# Mutations at the interface of a nanobody and an EthD family reductase

An arginine, flanked by valine and isoleucine, interrupts a hydrophobic stretch of strand in this EthD family reductase from Pseudonocardia. That strand and the neighbouring helices formed the site for a nanobody. All structures and outcomes described here were computed, and none was measured in a laboratory.

Target sequence: MYLLTATYAHPDDPERFLAHFRDVHSPIVRRFPGLRHLSWSRCETADGTPPPDHLIARVGFADRESALAALASPAGKEAVDDLALFAGAGVRIDLGEEVVEL

Starting nanobody: QVQLVESGGGLVQAGGSLRLSCAASGRTNSVAIMGWFRQAPGKEREIVGAIRLKKGTKYYADSVRGRVTISRDYAQNTVYLQMNSLKPEDTAVYYCAAIFFETSDDLPDPELYAYWGQGTQVTVSS

A model of the two together, with the target as the first chain:
């Protein structure tokens, strides 16, 4: 599976961030053509100190071509535009093949 | 949404210099990376360089390394492409483009750019 991994920096208002991400952003991503997987997790540290990042989302596709086509699609453009409304602290997107070892 | 407008193109003699501007308007706070691209007639669009807006880090394509400089206006969301020692092969339409997220790529693929300007023509006479 090919992943778009989005890592979000800490927002000024974490509750507003999560509400928007869950109720607005995630539904847009669910309309991506070729979507095979969507998951996200709130970041933590083992010792309870603040993590360097706030939230990581994983968006899965069959291959690199499918992932890039989804970003270029109307839903993909809508998702990128939506980042301005809740992810003002920043987001990094990394692309890569998921190698399953188990 | 973001709008990008290029300016500063024109006709210049070989060996000359030209400064292109890319003015961004709209929701510019979310722009993470600005890229400069060019497309000559009959050729594919190619990257010229990119700048990461928060850190100011700049990257250049090998074909123009040492001849171009990217800078930004501290007051506004304007990015510049200073081109020196221009050659006829630099003749192209130049575009700026924006990515709304960070990526580890030094020179991100065009497919990652969500917003593009209309382009400005640069013509270098021999």

Residues are numbered sequentially along each chain, without an antibody numbering scheme. Initially, the binder's CDR3 loop supplied most of the interface. Its Glu102 formed backbone hydrogen bonds with target Val91 and Ile93 and lay against Arg92, while its Phe101 packed against the same valine and isoleucine. Binder Phe100 and Ala114 met target Val80, Tyr115 hydrogen-bonded to target Asp81, and Asp109 formed a salt bridge with target Arg64. In CDR1, Arg27 and Ser30 rested on target Ala84. Each variant was built on the running best, initially this design.

## Aspartate in place of Phe101, histidine in place of Glu111

Following these CDR3 mutations, the target was predicted to be bound far worse than by the running best. No reliable pose emerged. Aspartate put a charge where a ring had covered target Val91 and Ile93, a plausible cost, although the change at Glu111, which had grazed target Leu68, may have contributed.

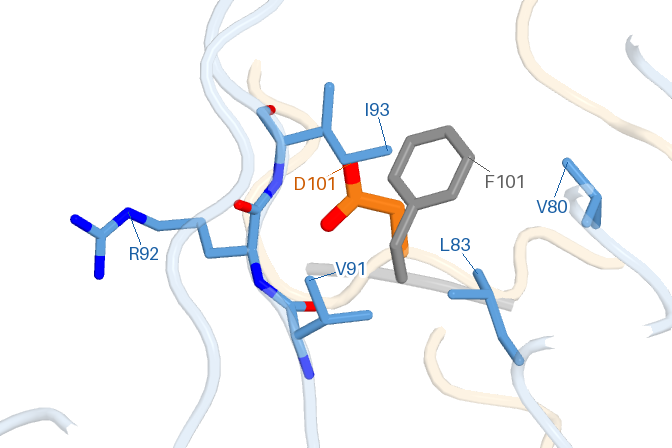
Aspartate in place of Phe101, overlaid on the earlier pose near target Val91 and Ile93, with the old side chain gray, the new one orange and target residues blue. In every panel, a dashed line is a polar contact in that particular model; some don't hold up in repeat predictions, and the text doesn't count them.

## Asparagine in place of Phe101, aspartate in place of Glu111

Against the target, this variant performed far worse than the running best in prediction, again without a dependable pose. Asparagine is neutral and position 111 kept its charge, suggesting that losing the hydrophobic ring mattered more than charge.

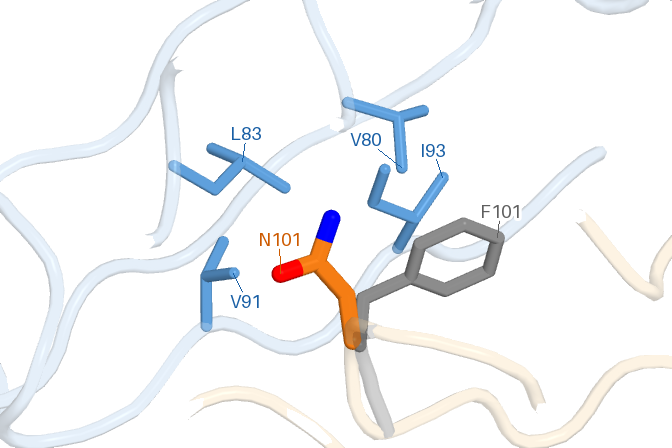
Asparagine in place of Phe101, overlaid on the earlier pose near target Val91 and Ile93.

## Glycine in place of Arg27, threonine in place of Glu102

Incorporating these mutations was predicted to leave affinity about the same, and neither was retained. Glycine gave up target Ala84, and threonine lost the packing on target Arg92 but kept the backbone hydrogen bonds. New contacts, from binder Glu111 to target Leu68 and binder Tyr115 to target Lys77, may have compensated.

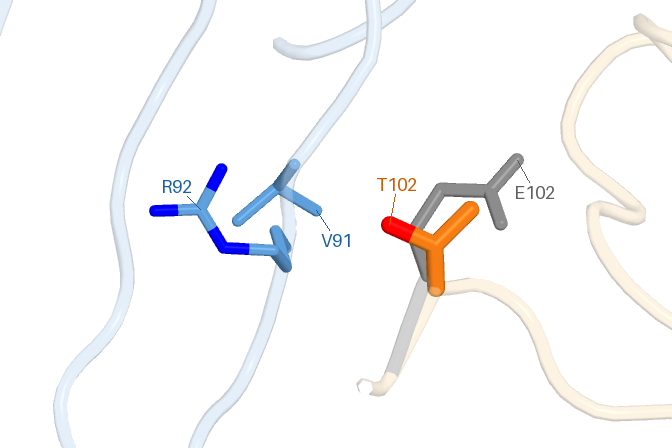
Threonine in place of Glu102, beside target Val91 and Arg92.

## Tyrosine in place of Ala32

With this CDR1 mutation introduced, predicted affinity rose, and the variant became the running best. Alanine had made no lasting contact, whereas tyrosine packed against target Val91 and hydrogen-bonded to its backbone, probably helped by its long reach and polar tip. Binder Ser30 left target Ala84, but Phe101 gained target Val80 and Leu83, and Glu111 settled against target Leu68.

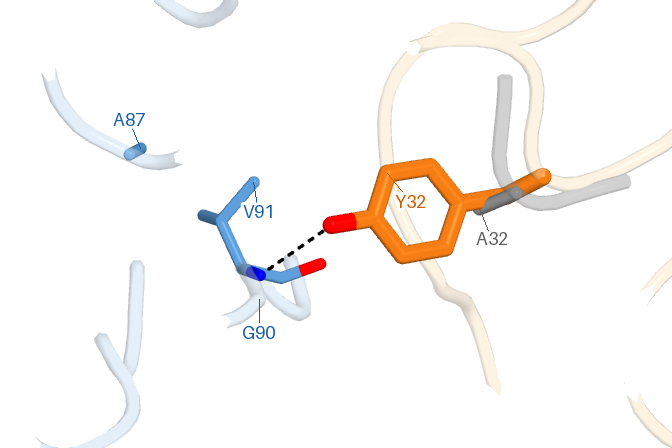
Tyrosine in place of Ala32, near target Ala87, Gly90 and Val91.

## Leucine in place of Phe101, glutamate in place of Asp109

With these mutations, the modelled binder appeared to bind far less tightly and had no convincing pose. Leucine, though hydrophobic, may have been unable to span target Val80, Leu83, Val91 and Ile93 as the ring had. Glutamate preserved the charge that had paired with target Arg64, but its effect was not isolated.

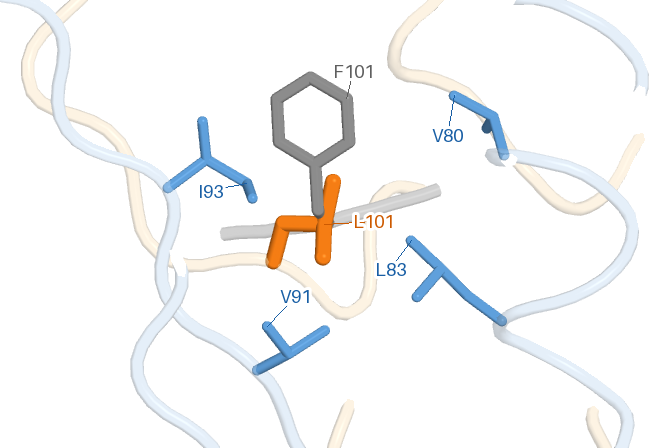
Leucine in place of Phe101, among target Val80, Leu83, Val91 and Ile93.

## Arginine in place of Lys55

Predicted binding was essentially preserved in this CDR2 mutant, which was not carried forward. Both side chains are positive and neither engaged the target steadily, so the interface probably had little to gain or lose.

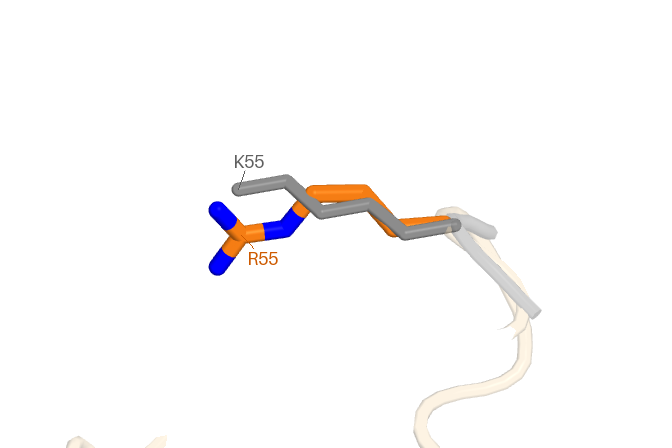
Arginine in place of Lys55, with no target residue near enough to draw.

## Leucine in place of Tyr32

Following this mutation, the target was expected to be bound far worse than by the running best. Leucine, shorter and without a hydroxyl, kept neither the hydrogen bond nor the packing at target Val91, and binder Tyr115 slipped off target Lys77. Hydrophobic bulk alone was apparently insufficient here.

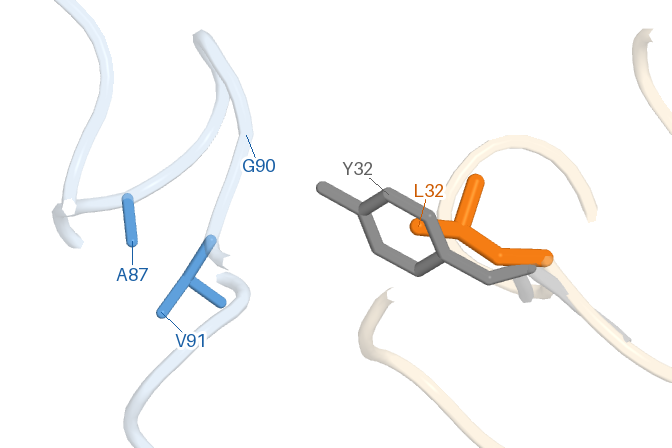
Leucine in place of Tyr32, near target Ala87, Gly90 and Val91.

## Histidine in place of Tyr32, tryptophan in place of Tyr115

This variant's predicted performance fell far below that of the running best, and its pose was uncertain. Both replacements were aromatic, but histidine may have fallen short of the target's Val91 backbone, and tryptophan lacks a hydroxyl to offer target Asp81. Either could have been responsible.

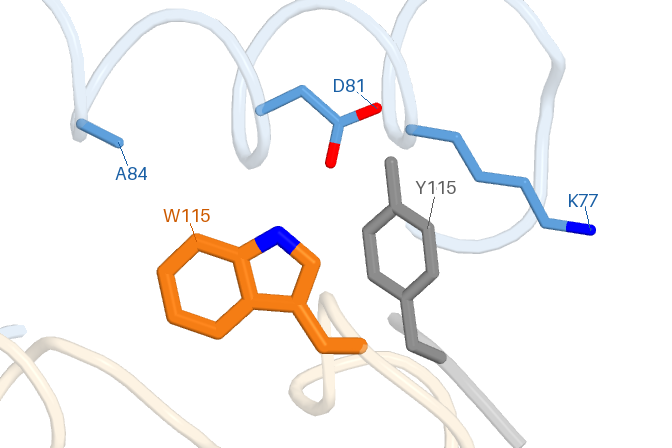
Tryptophan in place of Tyr115, near target Lys77, Asp81 and Ala84.

## Leucine in place of Tyr115

Incorporating this mutation was predicted to reduce affinity sharply. Tyrosine had packed against target Lys77 and Asp81 and hydrogen-bonded to the latter, while leucine held neither residue. Binder Tyr32 also lost its hold on target Val91, suggesting that the two tyrosines helped seat the binder together.

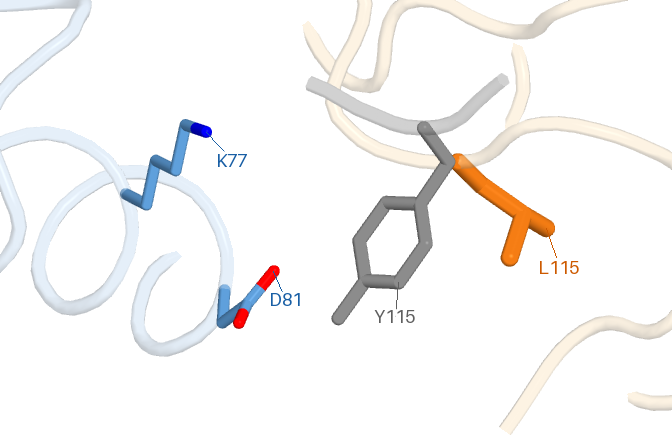
Leucine in place of Tyr115, near target Lys77 and Asp81.

## Serine in place of Tyr115

With serine introduced, computed affinity fell, though less steeply than with leucine. Serine kept a hydroxyl but made no stable contact, presumably being too short to reach target Asp81. Binder Tyr32 lost its packing on target Val91 yet kept its hydrogen bond, which may explain the milder decline.

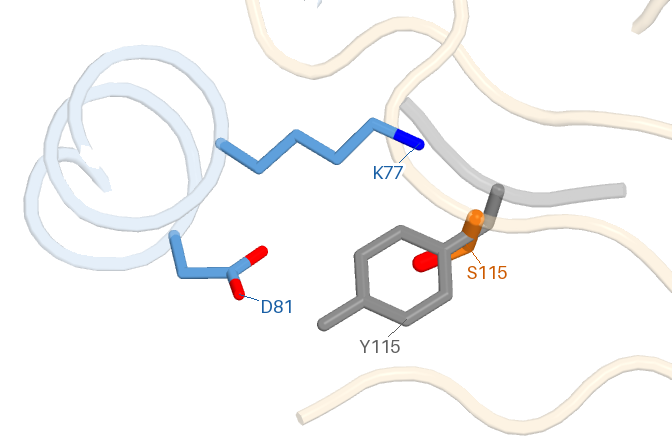
Serine in place of Tyr115, near target Lys77 and Asp81.

## Isoleucine in place of Phe101, tryptophan in place of Tyr115

With these mutations, the binder appeared to bind far less tightly in the prediction, which settled on no clear pose. Branched isoleucine may have fitted poorly between the target's helix and strand, while tryptophan again removed the tyrosine that bonded to target Asp81. Their effects could not be separated.

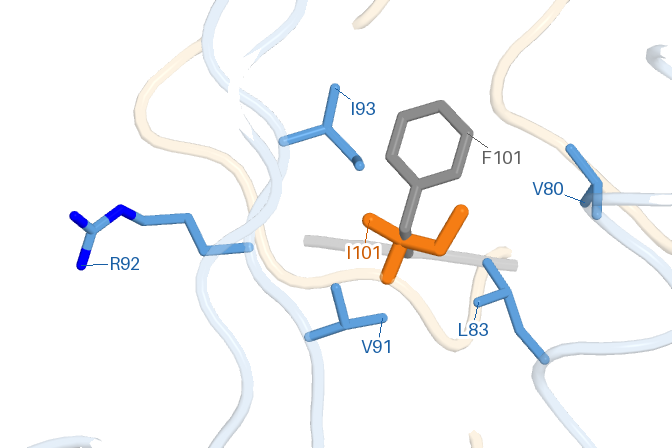
Isoleucine in place of Phe101, among target Val80, Leu83, Val91 and Ile93.

## Arginine in place of Glu102, alanine in place of Leu112

Predicted binding was greatly diminished in this CDR3 mutant, and no trustworthy pose remained. Arginine brought a positive charge beside target Arg92, which may have repelled it. Alanine removed most of a side chain that had brushed target Leu68, Leu71 and Leu95, another possible cost.

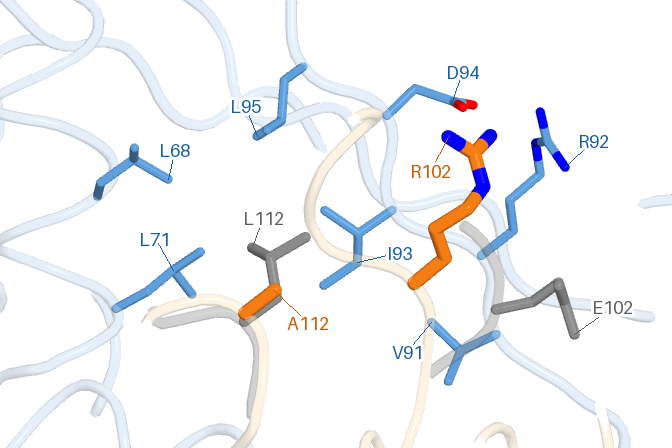
Arginine in place of Glu102 and alanine in place of Leu112, overlaid on the earlier pose near target Leu68, Leu71, Arg92 and Leu95.

## Phenylalanine in place of Arg27, valine in place of Phe101

Following these mutations, the target was predicted to be bound far worse, with no well-defined pose. Valine probably covered too little of the hydrophobic patch, in keeping with the other replacements of Phe101. Phenylalanine, replacing the arginine that had rested on target Ala84, could not be judged separately.

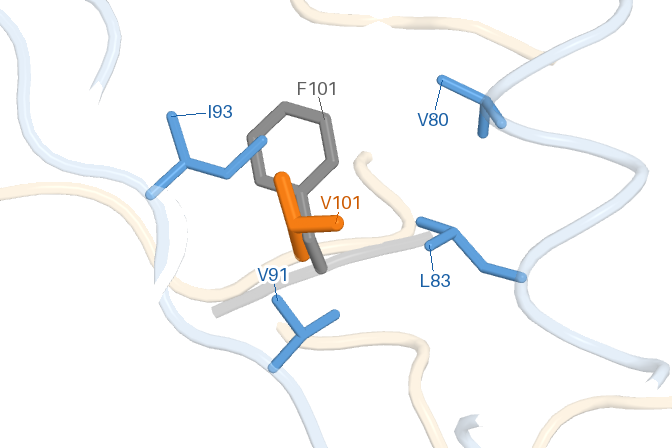
Valine in place of Phe101, among target Val80, Leu83, Val91 and Ile93.

## Histidine in place of Asp106, glutamate in place of Asp109

Against the target, this CDR3 variant was predicted to outperform the running best, and it took over that role. Position 106 stayed clear of the target, and glutamate maintained the salt bridge to target Arg64. Binder Leu112 gained packing on target Leu71, while Tyr32 lost its packing on target Val91. These shifts did not clearly explain the gain, but glutamate's presence here pointed to leucine as the likelier liability in their earlier pairing.

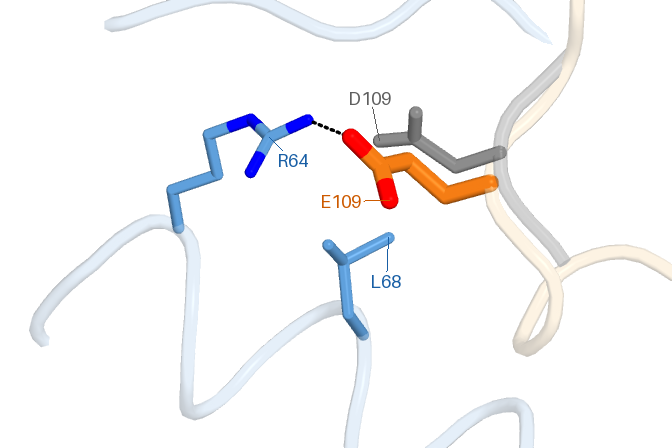
Glutamate in place of Asp109, near target Arg64 and Leu68.

## Valine in place of Thr103, tyrosine in place of Leu112

Incorporating these CDR3 mutations boosted predicted affinity, and both were carried forward. Leucine had packed against target Leu71, whereas tyrosine also covered Leu68 and Leu95, and binder Phe101 now reached target Leu71 too. Valine only skimmed target Ile93, where threonine had skimmed Arg92 as well. A broad ring plausibly suited the leucine cluster, although neither mutation was tested alone.

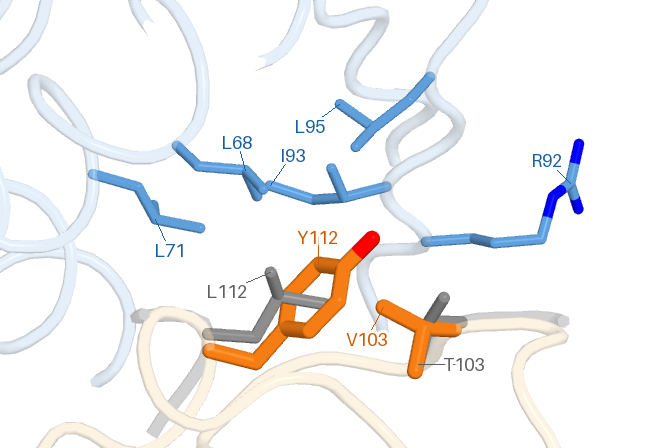
Tyrosine in place of Leu112 and valine in place of Thr103, near target Leu68, Leu71, Ile93 and Leu95.

## Tryptophan in place of Arg27, glutamine in place of Glu102

With these mutations introduced, predicted affinity fell steeply and the pose became unreliable. Tryptophan may have been too bulky beside target Ala84. Glutamine removed a negative charge near target Arg92, but neutral threonine had been tolerated earlier, so charge loss alone was an unconvincing explanation.

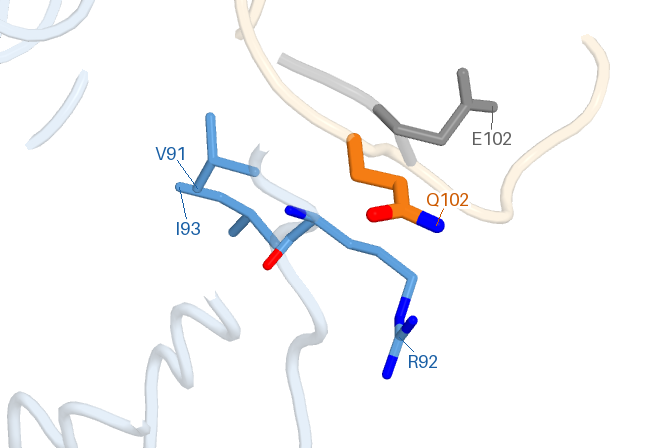
Glutamine in place of Glu102, overlaid on the earlier pose beside target Val91, Arg92 and Ile93.

## Tyrosine in place of Phe100, aspartate in place of Glu102

With these mutations, the modelled binder appeared to bind far less tightly and lacked a credible pose. Tyrosine added a hydroxyl to the ring that had packed against hydrophobic target Val80. Aspartate kept the charge but generally favors strand geometry less than glutamate or threonine, and may have disturbed the backbone pairing. The cause remained unresolved.

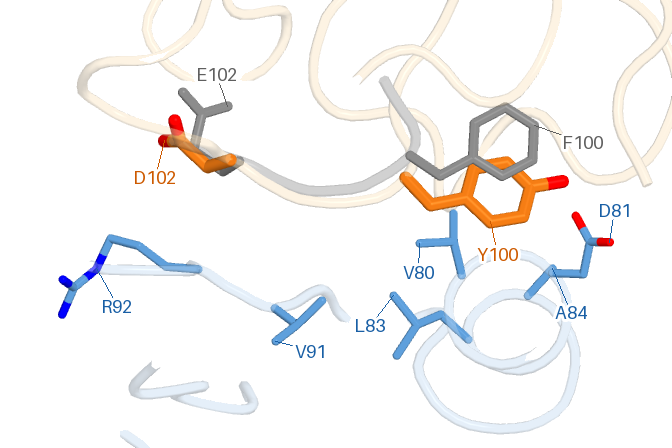
Aspartate in place of Glu102 and tyrosine in place of Phe100, near target Val80, Val91 and Arg92.

## The resulting design

The best design overall carried Tyr32, Val103, His106, Glu109 and Tyr112. Its predicted binding was far better than that of the starting nanobody, and its interface was modelled with confidence.

Final nanobody: QVQLVESGGGLVQAGGSLRLSCAASGRTNSVYIMGWFRQAPGKEREIVGAIRLKKGTKYYADSVRGRVTISRDYAQNTVYLQMNSLKPEDTAVYYCAAIFFEVSDHLPEPEYYAYWGQGTQVTVSS

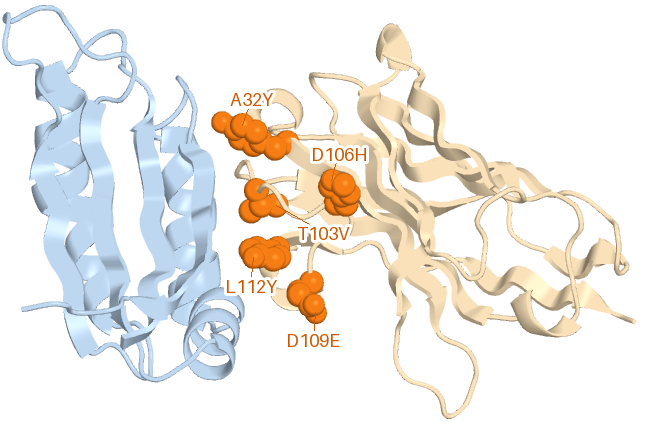
The final complex, with the target pale blue, the binder pale orange and side chains that differ from the start as orange spheres.

## What the target wants from a binder

The predictions favored aromatic side chains on the target's hydrophobic surfaces: binder Phe100 on Val80, Phe101 across Leu71, Val80, Leu83 and Ile93, and Tyr112 on Leu68, Leu71 and Leu95. They also favored tyrosines at binder positions 32 and 115, long enough to hydrogen-bond to the target's Val91 backbone and Asp81, respectively. Binder position 102 paired its backbone with target Val91 and Ile93, which both glutamate and threonine allowed.

The predictions argued most directly against leucine at binder position 32 and leucine or serine at 115. Every polar or aliphatic replacement of Phe101 also fared badly, though always alongside another mutation. The same caveat applied to large aromatics at 27, histidine at 32, tyrosine at 100, alanine at 112, tryptophan at 115, and arginine, glutamine or aspartate at 102.